Designing a minibinder for a cellulose synthase operon C domain

Our target is the cellulose synthase operon C C-terminal domain-containing protein from Hyphomicrobiales: MRLTLETWTDLSKRLFLSADASYGSAFQEYWELTRIGYRLGNVFAVGLEGGILGNQEYDAGRGGGFVRGTFKALEATLSGGFTGDYLLSEPSGYVALNLYRSF

We start from this 66-residue minibinder: GELFINIEIDFNLAAAARRGRSPSETLRMALARLPRRLRVALRQAADAIEAGEDEIEITIEDEVPN

The predicted pose of the binder on its target:
Amino acid sequence: MRLTLETWTDLSKRLFLSADASYGSAFQEYWELTRIGYRLGNVFAVGLEGGILGNQEYDAGRGGGFVRGTFKALEATLSGGFTGDYLLSEPSGYVALNLYRSF
Amino acid sequence: GELFINIEIDFNLAAAARRGRSPSETLRMALARLPRRLRVALRQAADAIEAGEDEIEITIEDEVPN
């Protein structure tokens, strides 16, 4: 079973806040990501992101920044930052690309 | 219809630090390797799209050399 929650709020014409979460019961897999963004125009936005993630074997936190481009039906978000486990003992870096298209 | 593609590349900063590599050196090495890693991941995503998948997640762990 998988449960997904997605929320979005415009705080102003330029500022937005989003929170997305997912849980998969097969491996007790979860993640949550919150983003606050600032629109630079009609196409691009930049911002900060933070979240948690884990499964049966570990829990971790993540923090970084993102840039997003929106063109008609395509949204691309490039993000990067740092991931630390629950005890913050073994940090790693990450780069992620999220692509979304509707038809 | 909707298509979601999520690609992530992880690199171990703690292991690099234990080997005496500074955070800036580690970042430079990761960034130098990033274009190739992204090309590999994007090709994998294209293959999955051709197979009919509409939610694609690809994670690549980029080991820091000794």

The site is mostly strand, centred on the target's Ser92 to Phe103. The binder's first strand pairs with this stretch, backbone to backbone, and two helices lie alongside. However plausible they look, all structures and binding effects here are computed rather than measured.

Variant 1. There is reason to expect that I5W with R18H makes binding much weaker. In the starting design, binder Ile5 rests against target Leu99, and binder Arg18 forms a salt bridge with target Glu90. Tryptophan may crowd the strand, and mostly uncharged histidine would replace that bridge poorly, but no reliable pose emerges to tell us.

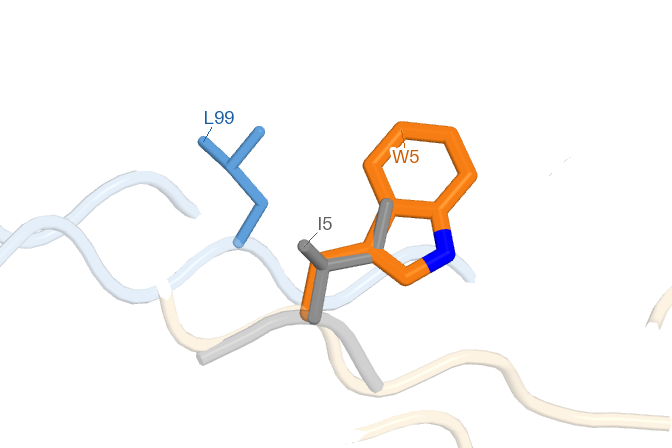
I5W beside target Leu99, with the old side chain gray, the new one orange and target residues blue. The close-ups each come from a single predicted structure, whose polar contacts are dashed; a bond that most other predictions lack is treated as absent in the text.

Variant 2. Carrying N6D, D10K and L13P, the binder is predicted to bind more weakly than the running best. The original residues hydrogen-bond to target Asn98, pair with target Arg62 and lean on target Phe82, respectively. With the new placement uncertain, we cannot single out a cause.

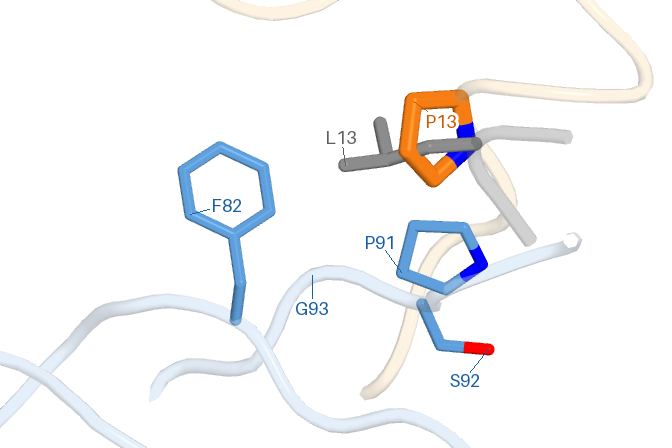
L13P near target Phe82, Pro91, Ser92 and Gly93.

Variant 3. R18K and L34R, applied together, yield a looser binder in the model. Lysine keeps the charge that suits target Glu90, but arginine puts a charge where binder Leu34 covers target Val95. Burying it could be costly, although the pose is too uncertain to check.

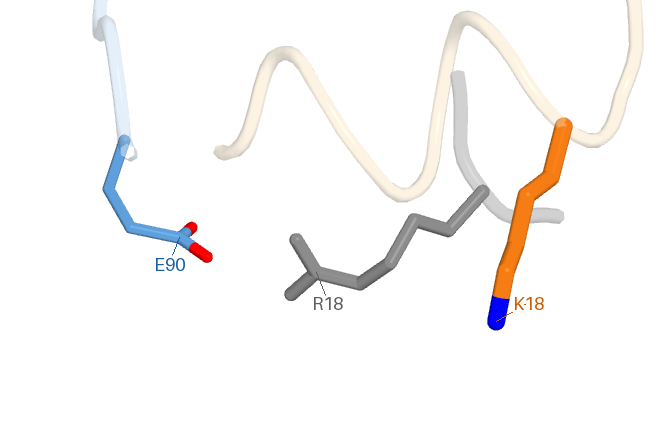
R18K near target Glu90, with the variant laid onto the earlier pose.

Variant 4. We can expect I5A with D10L to weaken binding. Alanine offers target Leu99 less hydrophobic surface, and leucine cannot keep the salt bridge to target Arg62. Either might matter, and we have no dependable pose to consult.

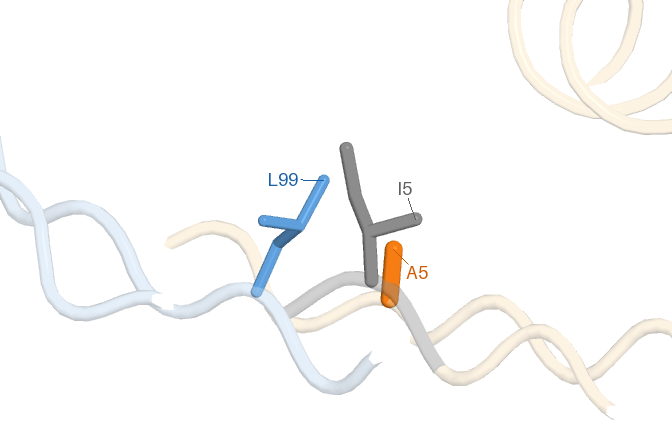
I5A beside target Leu99.

Variant 5. With L3Y and N12Q, the predicted interaction is weaker than that of the running best. Binder Leu3 lies against target Phe103, whereas binder Asn12 only grazes the target. Tyrosine's hydroxyl may fit poorly there, but without a trustworthy pose that remains a guess.

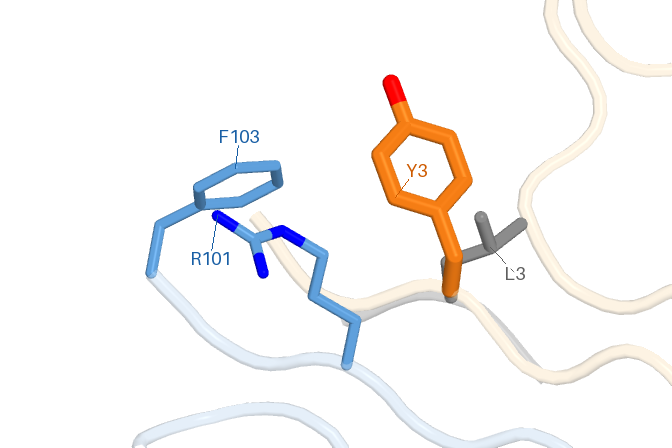
L3Y near target Arg101 and Phe103.

Variant 6. L3W and F4R yield a binder predicted to be tighter. Binder Arg4 keeps phenylalanine's contact with target Tyr100 and adds a salt bridge to target Glu6, a plausible source of the gain. Binder Trp3 settles against target Leu99 and Arg101 instead of Phe103, and binder Gly1 loses its backbone bond to Phe103. Both edits go forward, their contributions unseparated.

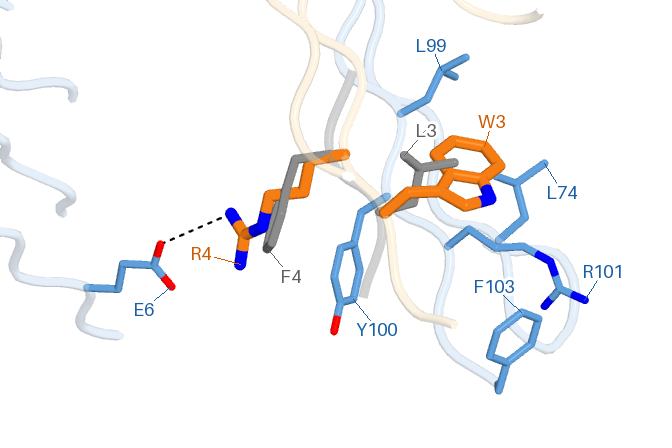
L3W and F4R among target Glu6, Leu99, Tyr100, Arg101 and Phe103.

Variant 7. There is reason to expect that D10Y with L13I strengthens binding. Binder Tyr10 trades the salt bridge with target Arg62 for contact with target Thr83 and Tyr94, a surface that could suit a broad ring. Binder Ile13 keeps leucine's contacts, including target Phe82, and binder Leu38 now reaches target Leu97. This becomes the running best.

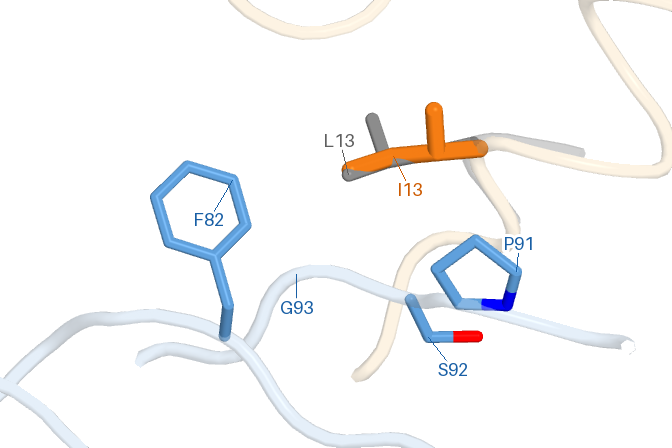
L13I near target Phe82, Pro91, Ser92 and Gly93.

Variant 8. Carrying W3L, N6D and R33I, the binder forms a stronger predicted interaction. The restored Leu3 returns to target Phe103, joined by binder Ile49 and Ile56, and Gly1 regains its backbone bond. Binder Asp6 hydrogen-bonds to target Asn98, which asparagine had lately only brushed; position 33 makes no steady contact either way. The cluster around Phe103 may explain the gain, and we keep all three edits.

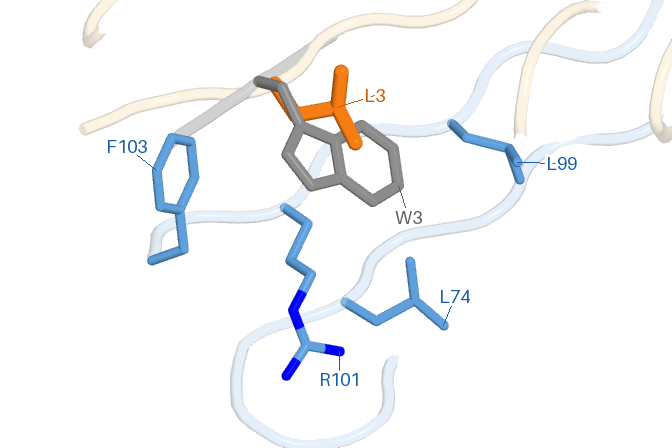
W3L among target Leu74, Leu99, Arg101 and Phe103.

Variant 9. L3N, F11M and E53Y yield a far looser binder in the model. The strand slips by two residues: binder Asn3 pairs with target Phe103 instead of Arg101, and binder Met11 with Val95 instead of Gly93. Binder Glu2 loses target Tyr100, and binder Tyr53 finds no steady partner. Perhaps the old side chains at 3 and 11 help set the register.

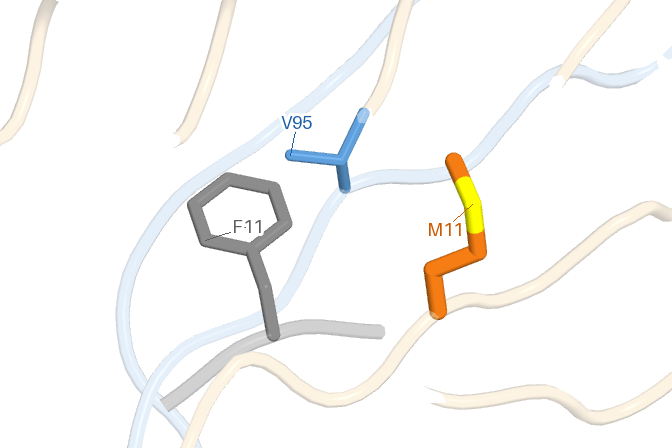
F11M near target Val95, with the old binder laid onto the new pose.

Variant 10. We expect R4K with E53I to make binding neither stronger nor weaker. Binder Lys4 preserves the bridge to target Glu6 and the contact with Tyr100, suggesting that either long, positive side chain serves. Position 53 still just skims target Phe103. The running best stays.

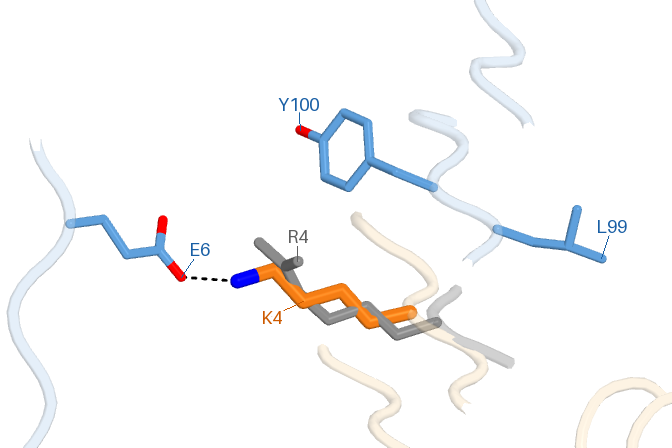
R4K near target Glu6, Leu99 and Tyr100.

Variant 11. With Y10K and I13P, the predicted interaction roughly matches that of the running best. Binder Lys10 gives up the ring's contacts and sits near the like charge of target Arg62, while binder Pro13 hardly reaches target Phe82. Binder Glu8 gains contact with target Tyr94, which may compensate.

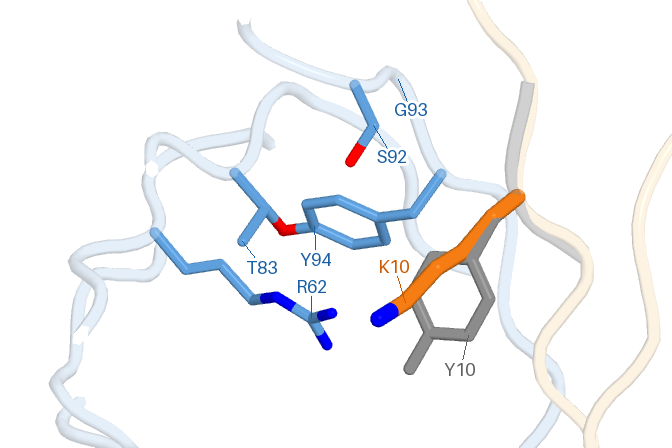
Y10K near target Arg62, Thr83 and Tyr94.

Variant 12. Y10K, I13P and S24E yield a binder predicted to be equivalent to the running best. The contact changes repeat those of variant 11. Binder position 24 has no lasting target contact as serine or glutamate, so the added charge appears immaterial.

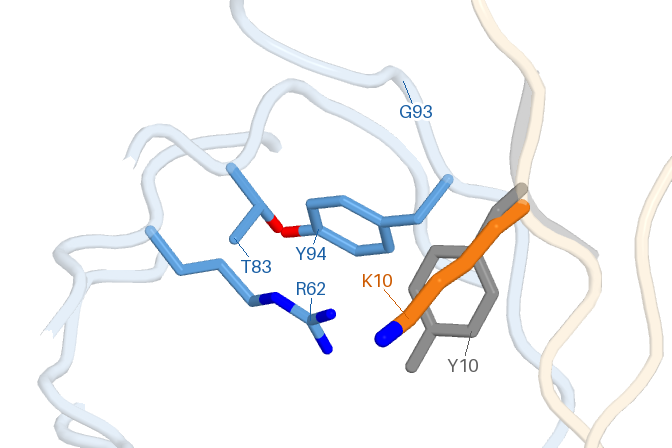
Y10K with target Arg62, Thr83, Gly93 and Tyr94.

Variant 13. There is reason to expect that F11E, L31A and L34F make binding much weaker. Binder Phe11 covers target Gly93 and Tyr94, and both leucines meet target Val95. Adding a charge while shrinking one leucine and enlarging the other may disrupt this hydrophobic patch, but no convincing pose is available.

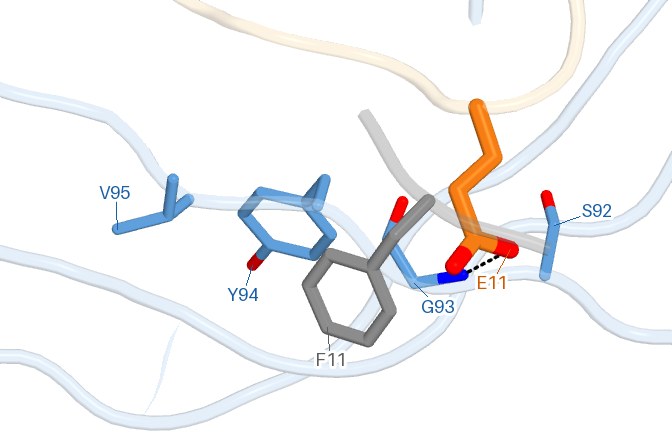
F11E near target Ser92, Gly93, Tyr94 and Val95.

Variant 14. Carrying Y10K and P35L, the binder about matches the running best in predicted strength. Binder Lys10 keeps target Thr83, and binder Glu8 takes over contact with Tyr94, while binder Arg4 leaves Tyr100. Neither residue at 35 steadily engages the target. Tyr10 therefore looks replaceable.

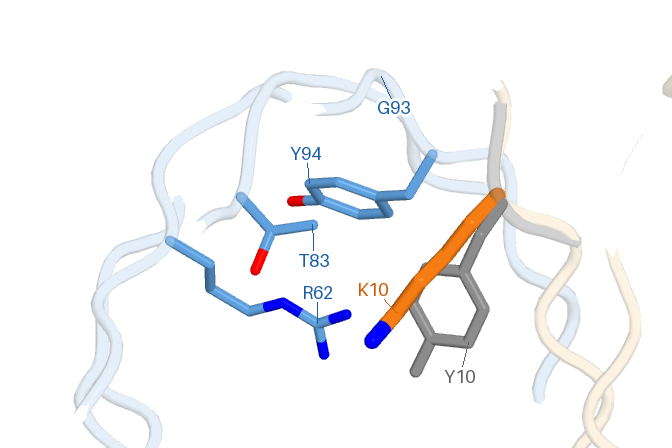
Y10K beside target Thr83, with Arg62 and Tyr94.

Variant 15. Y10K, I13P and P35L yield an equivalent binder in the model. Binder Lys10 again approaches target Arg62, binder Glu8 picks up Tyr94, and Leu35 has no steady partner. Here binder Pro13 rests against target Phe82 and Ser92; proline is probably tolerated because it sits at the start of its helix.

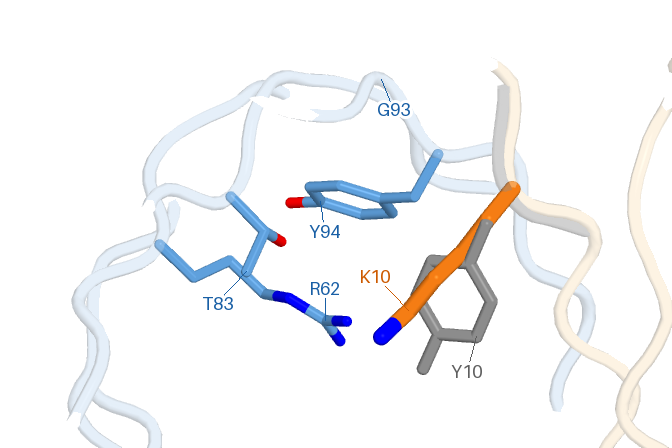
Y10K among target Arg62, Thr83, Gly93 and Tyr94.

Variant 16. We can expect F11Q with A30V to leave binding about unchanged. Binder Gln11 retains the backbone bond to target Gly93 but loses the ring's contacts with Gly93 and Tyr94. Binder Val30 reaches target Val95, which alanine scarcely did, so the loss and gain may cancel.

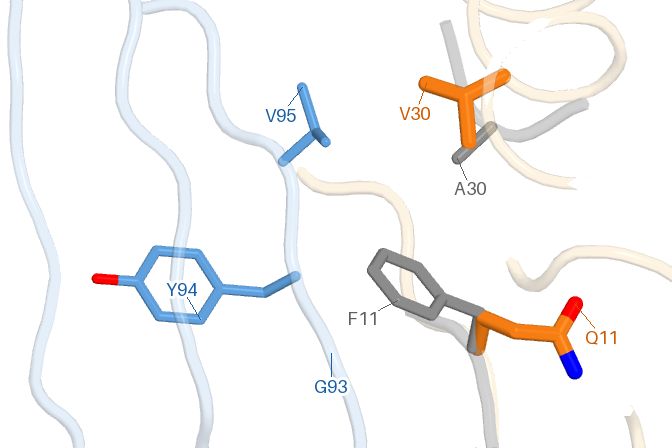
F11Q and A30V near target Gly93, Tyr94 and Val95.

Variant 17. With E8M and N12R, the predicted interaction is far weaker than that of the running best. Binder Met8 touches target Tyr94 and Ala96 but cannot keep glutamate's bridge to Arg62. Binder Arg12 loses asparagine's hydrogen bond to target Glu90. Farther off, binder Leu38 leaves Leu97, and Ile49 and Ile56 leave Phe103. The lost polar pairs may have steadied the whole interface.

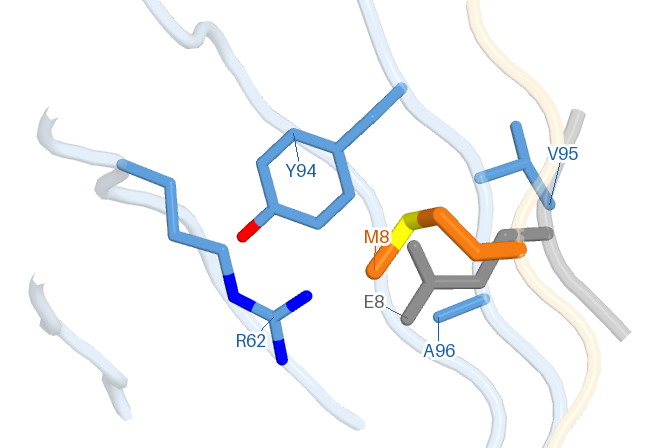
E8M near target Arg62, Tyr94, Val95 and Ala96.

Variant 18. Y10K, I13P and P23A yield a binder predicted to be on a par with the running best. Binder Lys10 lies near target Arg62, Pro13 meets Ser92 rather than Phe82, and Glu8 gains Tyr94; position 23 has no steady contact. Binder Arg4 loses Tyr100 and Asn12 its bond to Glu90, which suggests that bond alone cannot explain variant 17.

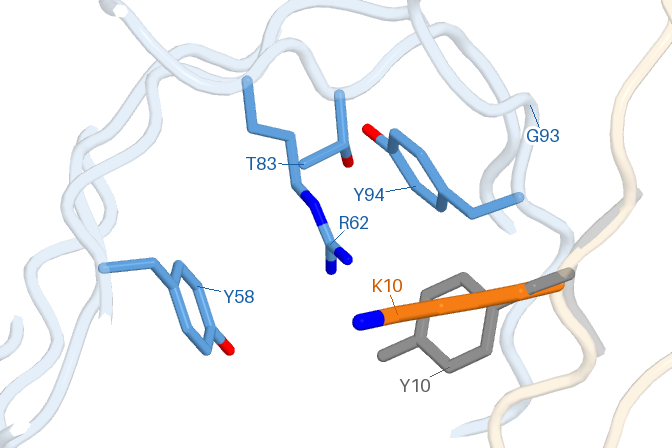
Y10K near target Tyr58, Arg62, Thr83 and Tyr94.

The overall best is variant 8, carrying F4R, N6D, D10Y, L13I and R33I, with a confidently modelled interface and far stronger predicted binding than the start: GELRIDIEIYFNIAAAARRGRSPSETLRMALAILPRRLRVALRQAADAIEAGEDEIEITIEDEVPN

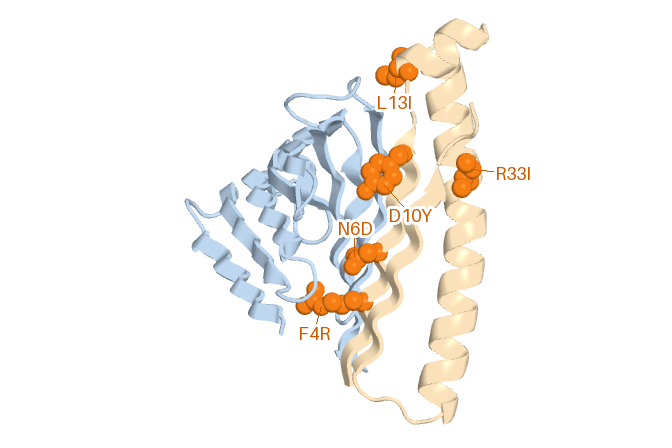
The final complex, target pale blue and binder pale orange, with side chains that differ from the start as orange spheres.

So what does this target want? The predictions favor a strand held in register along target Gly93 to Phe103. They favor hydrophobic cover: binder Leu3, Ile49 and Ile56 around target Phe103, Ile5 on Leu99, Leu38 on Leu97, and Leu31 and Leu34 on Val95. They also favor matched polar partners: binder arginine or lysine at 4 for target Glu6, Asp6 for Asn98, Glu8 for Arg62, and Arg18 for Glu90.

Binder positions 10 and 13 are more forgiving, accepting lysine and proline in the improved design, and glutamine can replace Phe11 when Val30 accompanies it. The predictions argue against resizing Ile5, making position 3 polar, placing charge by target Gly93 or Val95, or removing Glu8's charge. Each of these comes bundled with other edits, so treat them as cautions rather than isolated effects.